# Helix by helix: mutations in a small binder for a YaeQ family protein

Target: YaeQ family protein from Gammaproteobacteria, MALKSTVYKVQLNLADMDRERYADHAFTLALHPSETLERLLVRIIAFAWFADEDLVFTRGLSSEDEPDLWQKDLTDTILHWMEVGMPDETRIRKGCHRAARMTVVTYGDHAAPVWWEKIRSSLTRFENLEVLFLPQAPLEAMTPHMGRNLSLQITRQDGVLWITLDNLTVELKPEVWRQAR

Starting binder, a 72-residue minibinder and the first working design: MPLSVEFVKALLPALLKFLAEMQEELAKERKSGGGKSSSAAAELLEIAQELYQILQNYLYEQHERRRRRRRR

Structure prediction before any mutation:
């Protein structure tokens, strides 16, 4: 018996003052049967943080060959490969090799530091790798309010996100664990 | 005095911090067994949320005006 994905409809109003990007986005996301609402939220936050023309959600957990998000140019060259969670070294090496830029967006106040300490020394040669960590408390504050129809407002300034969901506003500051060159 | 983009960019984070703090305070009042919180606090929160919408739209419109000018 195959497990079925749950579909979420998302409306995102973005005011990114750090990058001067102001846009409304509408999209749908499938929640994979093995995926938590927290992970789905992190995928949306990653989209907002890196929003750009042609940045799209991909098959992610449903495909071994696709990230969670990517951005491609007109020649099908991968400009940005984005993974959510705690990918292993093989997966990170794949993204770093296939794309101009590679980003891991990780979360989980206990699991992510353990993962990072195990893996970081094996990754020092990848100059195009960025690793961002999202603190757990704001994610946990938002997930109880996530219904199948999501309306989010996100304002970014000075590296801080202000996220409004269902009239709840939270502050979230991504931590840079590794900066790309 | 007209509203500058720089002023709005400075105001917006302060307004958002106020929204987050007020929401937390109202949630504590509900948990303390008070039922409904003060109507004045709830009204202030609603006004602040409306102001946030107005300011975000202002930034969006100013960005669109700059884009149109550059095309000339």

The structures here are computer predictions, and each verdict on binding comes from scoring the predicted interface; nothing has been measured.

1. Mutation: Leu59 to Trp. Annotation for the binder: this change is predicted to make it bind the target much worse, so the working design stays as it is. Leu59 sits on the binder's helix 2, where it nestles against the target's Met17 and Tyr22. With Trp there, the prediction no longer settles on a trustworthy arrangement, so no new contacts can be read. A likely reason is size: the bulky double ring may not fit where Leu does.

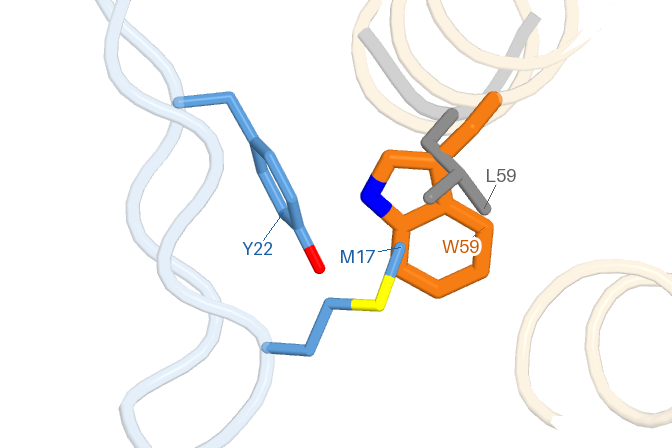
Leu59 to Trp on the binder, with the target's Met17 and Tyr22; the old side chain is gray, the new one orange and the target's residues blue. The close-ups each come from a single predicted structure, whose polar contacts are dashed; only those that persist from model to model count as bonds in the text.

2. Mutations: Ala20 to Val and Gln23 to Ser, both on helix 1. This double mutant is predicted to bind more strongly than the working design, and it replaces it. Ala20 only grazes the target's Trp162 and Thr169; Val20 rests firmly on both and also reaches Val170. Gln23 hydrogen-bonds to the backbone of Asn167 and Thr169, whereas the shorter Ser23 keeps only the Thr169 bond. On helix 2, Gln56 gains hydrogen bonds to Asn13 and to the backbone of Ile154. The extra greasy surface of Val may well help, but the two mutations come together and cannot be credited separately.

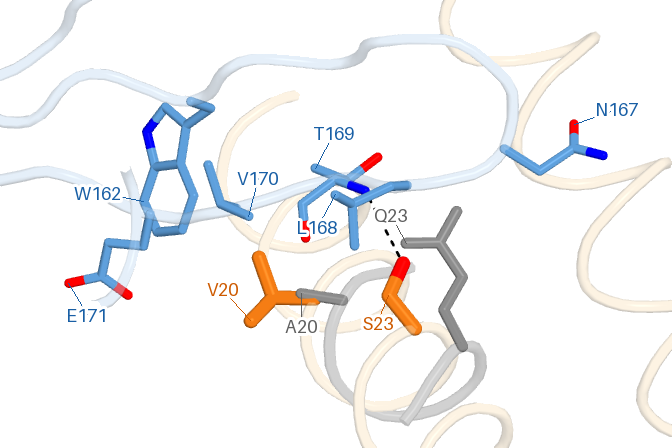
Ala20 to Val and Gln23 to Ser on the binder, with the target's Trp162, Asn167, Leu168, Thr169, Val170 and Glu171.

3. Mutations: Lys9 to Arg, Leu59 to Arg and Arg66 to Ile. Seemingly, this triple mutant's predicted affinity for the target is far lower than that of the working design, which is kept. In the working design, Lys9 lies against Met17 and forms a salt bridge with the target's Glu20, Leu59 covers Met17 and Tyr22, and Arg66 has only slight contact with Glu20. The mutant yields no reliable pose, so its contacts cannot be compared. Arg59 is a plausible culprit, since it puts a charge where a greasy side chain sat, but the trial does not isolate it.

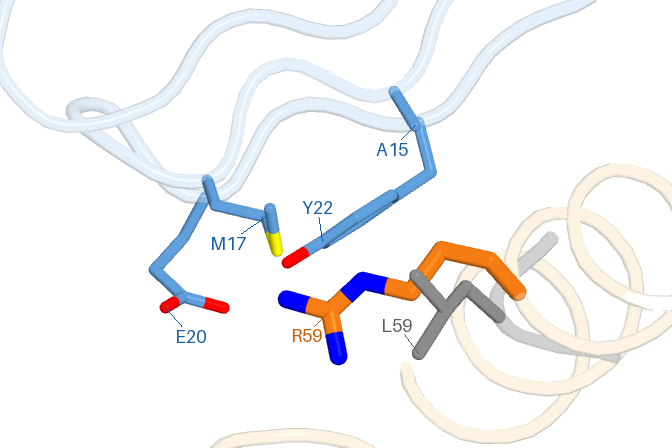
Leu59 to Arg on the binder, with the mutant laid onto the earlier design's pose, near the target's Ala15, Met17, Glu20 and Tyr22.

4. Mutations: Tyr52 to Met, Leu59 to Ile and Tyr60 to Phe, all on helix 2. Where these are made, the binder's predicted affinity slips, and the working design stands. Tyr52 lies against the target's Gln153 and hydrogen-bonds to Thr155; Met52 keeps no more than a light touch on Thr155. Ile59 still covers Met17 and Tyr22. Phe60 stays on Tyr22 but leaves Ala23, and Gln56 loses its contacts with Asn13. The clearest local loss is at position 52, where Met has neither the ring nor the hydroxyl of Tyr, though the blame may be shared.

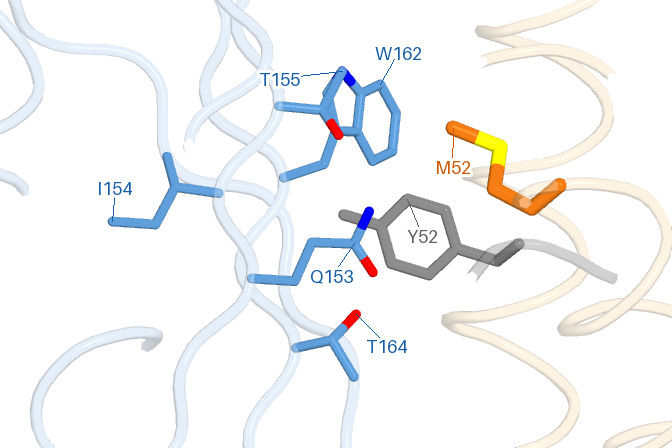
Tyr52 to Met on the binder, with the target's Gln153, Ile154, Thr155, Trp162 and Thr164.

5. Mutation: Val20 to Leu. By prediction this is a loss for binding, and Val20 stays in the working design. Leu20 lies against the same target residues as Val20 did: Trp162, Thr169 and Val170. Elsewhere, Gln49 gains a hydrogen bond to the backbone of Asp166, while Gln56 loses one to Thr155. The contacts at position 20 do not explain the drop. Perhaps the longer side chain fits less comfortably, but that is only an inference.

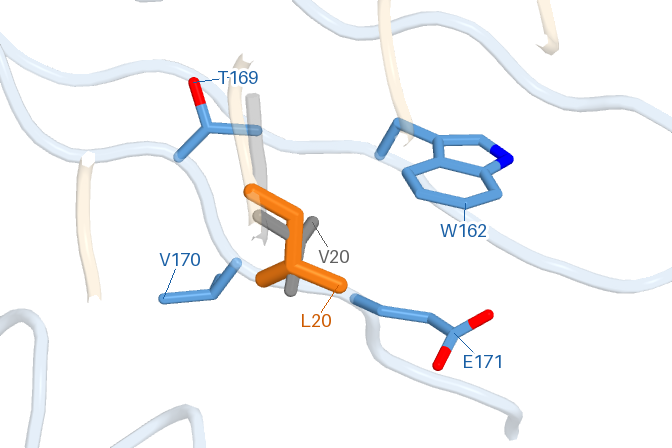
Val20 to Leu on the binder, with the target's Trp162, Thr169, Val170 and Glu171.

6. Mutation: Gln56 to Thr. Against the working design, this mutant is predicted to win on affinity, and it becomes the new working design. The result is instructive because Gln56 looks busy: it hydrogen-bonds to Asn13, Thr155 and the backbone of Ile154, and lies against Asn13 and Ala15. Thr56 keeps only the contact with Ala15. Meanwhile Pro13 settles on Gln157, Tyr52 on Thr155, and Gln49 bonds to the backbone of Asp166. A possible reason is that Thr, shorter and less flexible, costs less to hold in place than Gln. A long list of polar contacts does not guarantee a better score.

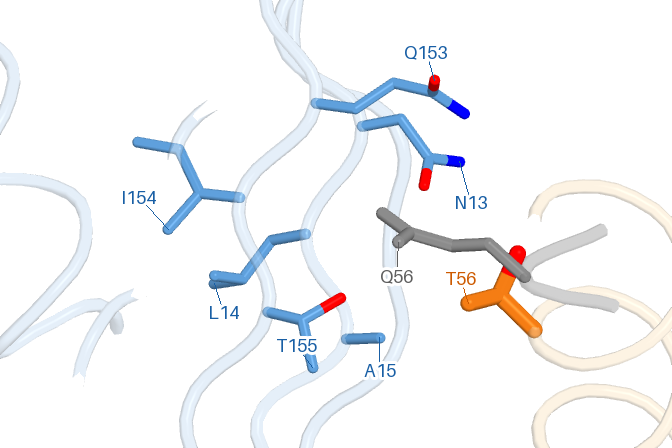
Gln56 to Thr on the binder, with the target's Asn13, Leu14, Ala15, Gln153, Ile154 and Thr155.

7. Mutations: Leu16 to Asn, Leu45 to Ala and Leu59 to Val. Annotation for the binder: together these are expected to make it bind the target worse, and none is carried forward. Leu16, on helix 1, lies against the target's Thr155 and Trp162; Asn16 keeps only Trp162. Leu45, on helix 2, rests on Asn167, and Ala45 has no lasting contact. Val59 still reaches Met17 and Tyr22. Lys9 also loses its salt bridge with Glu20. The common thread is less greasy surface, although the trial cannot say which change matters most.

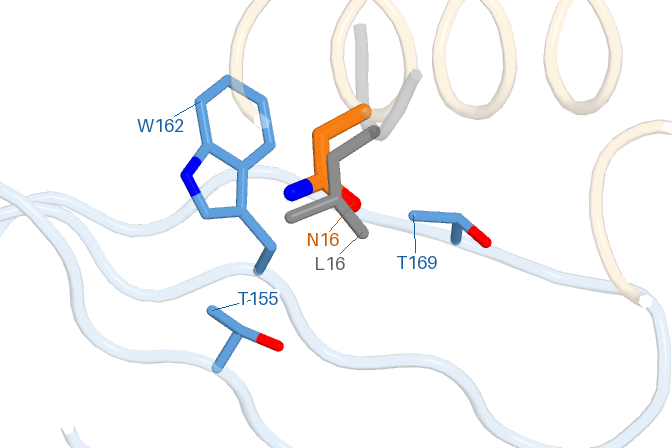
Leu16 to Asn on the binder, with the target's Thr155, Trp162 and Thr169.

8. Mutations: Gln49 to Asn, Tyr60 to Phe and Arg66 to Ser, all on helix 2. This triple mutant is predicted to bind more strongly, and it becomes the working design. Gln49 hydrogen-bonds to the backbone of Asp166; Asn49 bonds instead to the backbone of Asn167 and lies against that residue. Phe60 stays on Tyr22 and adds Ala23. Ser66 gives up Arg66's salt bridge with Glu20, and Val20 and Lys17 move off Trp162. The predicted gain comes despite those losses, perhaps through the closer fit of Asn49 and the greasier ring of Phe60, but the three mutations are not separated.

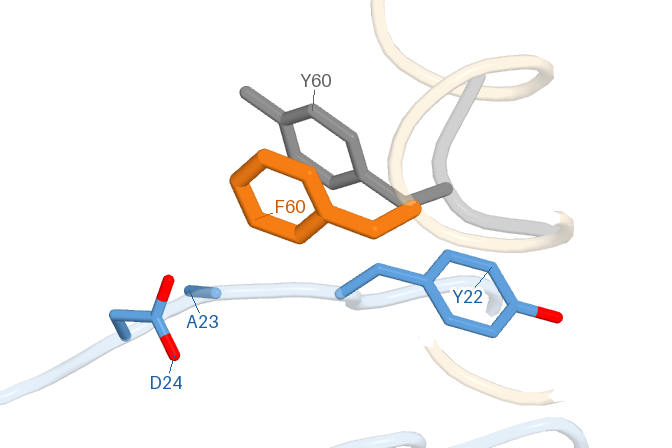
Tyr60 to Phe on the binder, with the target's Tyr22, Ala23 and Asp24.

9. Mutations: Leu16 to Met, Leu19 to Ile and Asn57 to Leu. Seemingly, this mutant's predicted affinity is far lower than that of the working design, which remains in place. Met16 keeps Trp162 but loses Thr155. Ile19, like Leu19, sits on the target's Thr169. Position 57 has no steady contact with the target before or after. Ser23 loses its contacts with Leu168 and Thr169, and Asn49 its bond to Asn167. These changes suggest a looser fit along helix 1, but they hardly account for so large a drop, and no single mutation can be blamed.

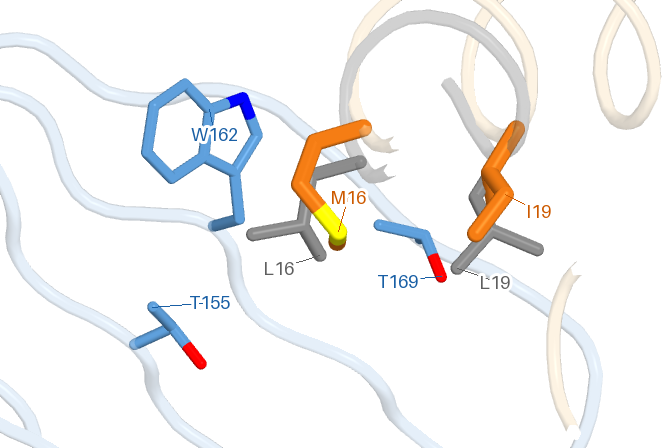
Leu16 to Met and Leu19 to Ile on the binder, with the target's Thr155, Trp162 and Thr169.

10. Mutations: Val20 to Phe, Asn49 to Ser and Leu59 to Glu. Where these are made, the binder's predicted affinity slips, and the working design is unchanged. Phe20 touches the same residues as Val20: Thr169, Val170 and Glu171. Ser49 loses the bond to the backbone of Asn167, and Glu59 keeps Tyr22 but drops Met17. The whole binder also shifts on the target, and Ser23 loses its contacts. Glu59 probably hurts by placing a charge in a greasy spot, though the other two mutations may contribute.

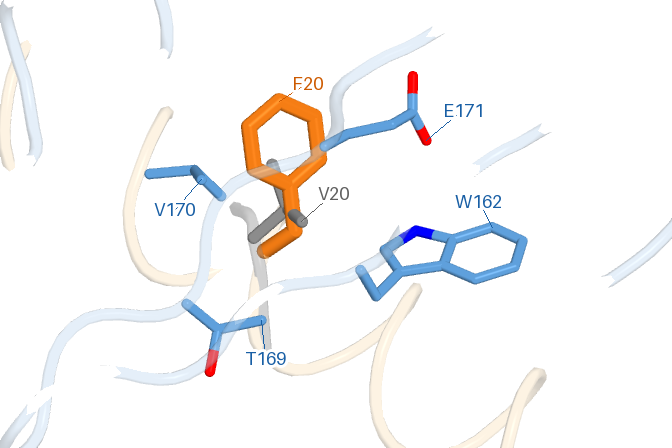
Val20 to Phe on the binder, with the target's Trp162, Thr169, Val170 and Glu171.

11. Mutations: Pro13 to Ile and Tyr52 to Arg. The pair is predicted to be a heavy loss for binding, and the working design keeps both original residues. Pro13, on helix 1, only brushes Gln157 and Trp162; Ile13 sits firmly on Gln157. Tyr52 lies against Gln153 and Thr155 and hydrogen-bonds to Thr155; Arg52 lies against Thr155 and Trp162 without that bond. Asn49 also lets go of Asn167. Losing the aromatic ring at 52 is a reasonable suspect, but this mutant alone cannot separate the two positions.

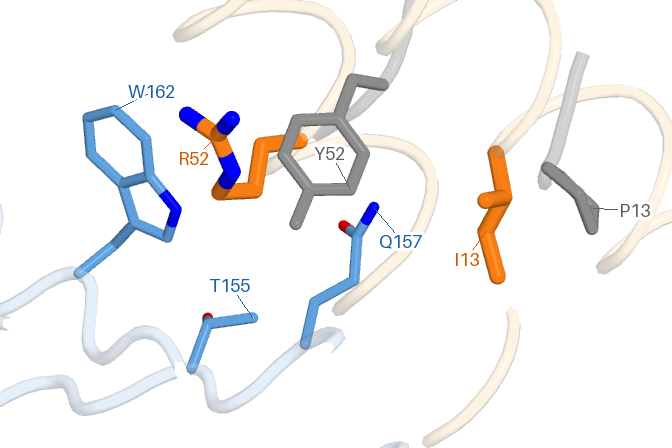
Pro13 to Ile and Tyr52 to Arg, with the old binder laid onto the new pose, near the target's Thr155, Gln157 and Trp162.

12. Mutation: Pro13 to Ile, now alone. Against the working design, this mutant is predicted to tie on affinity, and Pro13 is retained. Ile13 rests on Met17, Gln157 and Trp162, more than Pro13 manages. In exchange, the backbone of Lys9 loses its hydrogen bond to Gln157, and Phe60 leaves Ala23. Gains and losses may simply cancel. The tie also points to Arg52, or its combination with Ile13, as the source of the previous mutant's trouble.

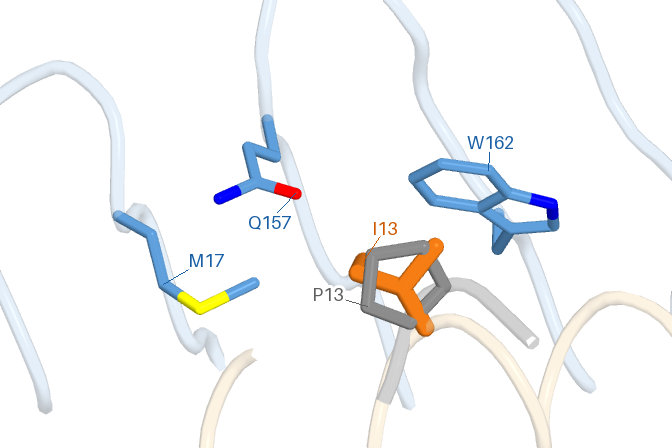
Pro13 to Ile on the binder, with the target's Met17, Gln157 and Trp162.

13. Mutations: Leu45 to Ile and Tyr52 to Arg. Annotation for the binder: this pair is predicted to make it bind the target worse, so neither is kept. Ile45 settles on Asn167, which Leu45 only grazes. Arg52 hydrogen-bonds to Thr155, Thr164 and the backbone of Gln153 and Trp162, and still lies against Gln153. The local contacts look rich, so they do not explain the result. One inference is that these bonds do not repay the loss of Tyr's aromatic ring, though Ile45 may share the blame.

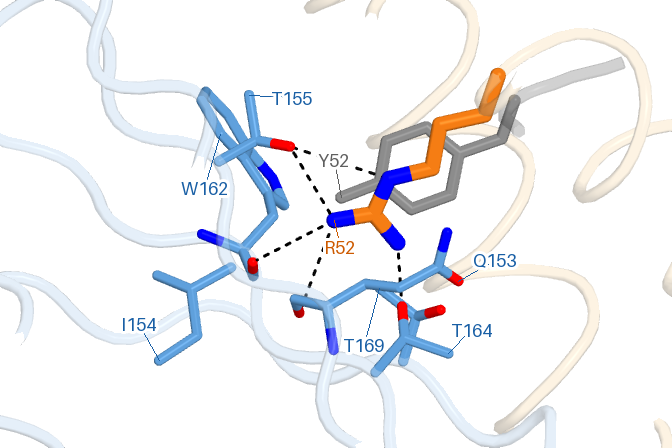
Tyr52 to Arg on the binder, with the target's Gln153, Ile154, Thr155, Trp162, Thr164 and Thr169.

14. Mutation: Leu16 to Thr. This mutant is predicted to bind far less strongly, and the working design keeps Leu16. Leu16 lies against Thr155 and Trp162; with Thr16, the prediction finds no dependable pose from which to read contacts. Thr is smaller and more polar than Leu, so it likely offers too little greasy surface beside Trp162.

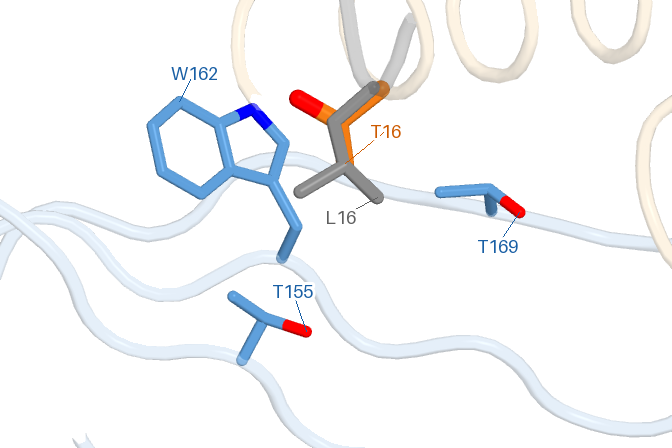
Leu16 to Thr on the binder, with the target's Thr155, Trp162 and Thr169.

15. Mutation: Leu26 to Met. Seemingly, this mutant's predicted affinity is about the same as that of the working design, which is left unchanged. Leu26, on helix 1, makes only light contact with the target's Leu168, and Met26 has no steady contact at all. Asn49 loses its bond to the backbone of Asn167, yet the prediction hardly moves. The likely reason is that position 26 contributes little to begin with.

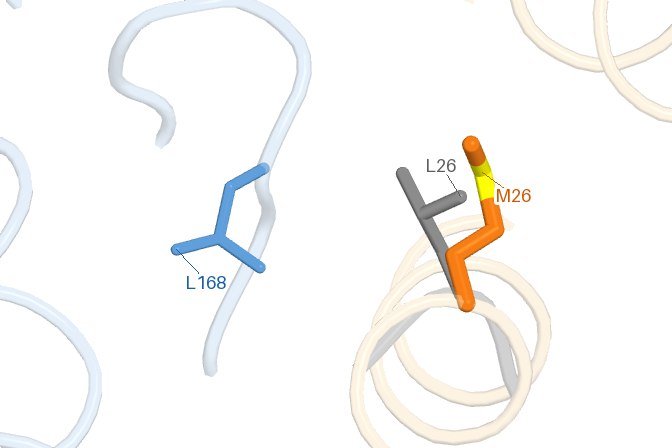
Leu26 to Met on the binder, with the target's Leu168.

The best design is therefore the mutant from paragraph 8. It carries Ala20 to Val, Gln23 to Ser, Gln49 to Asn, Gln56 to Thr, Tyr60 to Phe and Arg66 to Ser, and is predicted to bind far better than the starting design.

Final binder: MPLSVEFVKALLPALLKFLVEMSEELAKERKSGGGKSSSAAAELLEIANELYQILTNYLFEQHERSRRRRRR

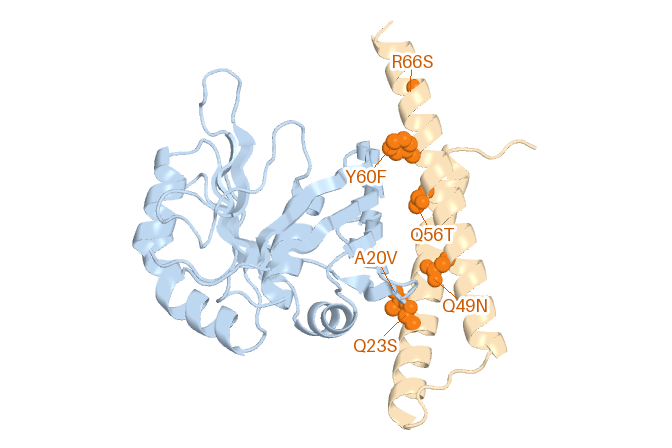
The whole final complex, with the target in pale blue, the binder in pale orange and the side chains that differ from the start as orange spheres.

What does this target want from a binder? The predictions favor two helices with a greasy core and a few well-placed polar groups. Position 59 faces Met17 and Tyr22 and favors Leu: Trp alone fares far worse, and Arg, Ile, Val and Glu appear only in losing combinations. Position 16, beside Thr155 and Trp162, also favors Leu: Thr alone fares far worse, and Asn and Met sit in losing groups. Position 20 favors a compact greasy side chain. Val arrives in a winning pair, Leu alone does worse, and Phe belongs to a losing group.

At position 52, the predictions favor keeping Tyr, which meets Gln153 and Thr155; Met and Arg feature only in losing mutants. At 56, compact Thr is predicted to beat Gln outright. Asn49, Ser23 and Phe60 belong to the best design, but their separate worth is untested. Lys9 seems worth keeping for its salt bridge with Glu20, though its one replacement, Arg, was tried only in company. Positions 13 and 26 look tolerant, given the predicted ties for Ile13 and Met26.

Above all, the predictions favor avoiding charge at 59 and lost greasy surface at 16. They also warn against judging a mutation by its hydrogen bonds alone: Thr56 comes out ahead with fewer, and Arg52 comes with a loss despite many.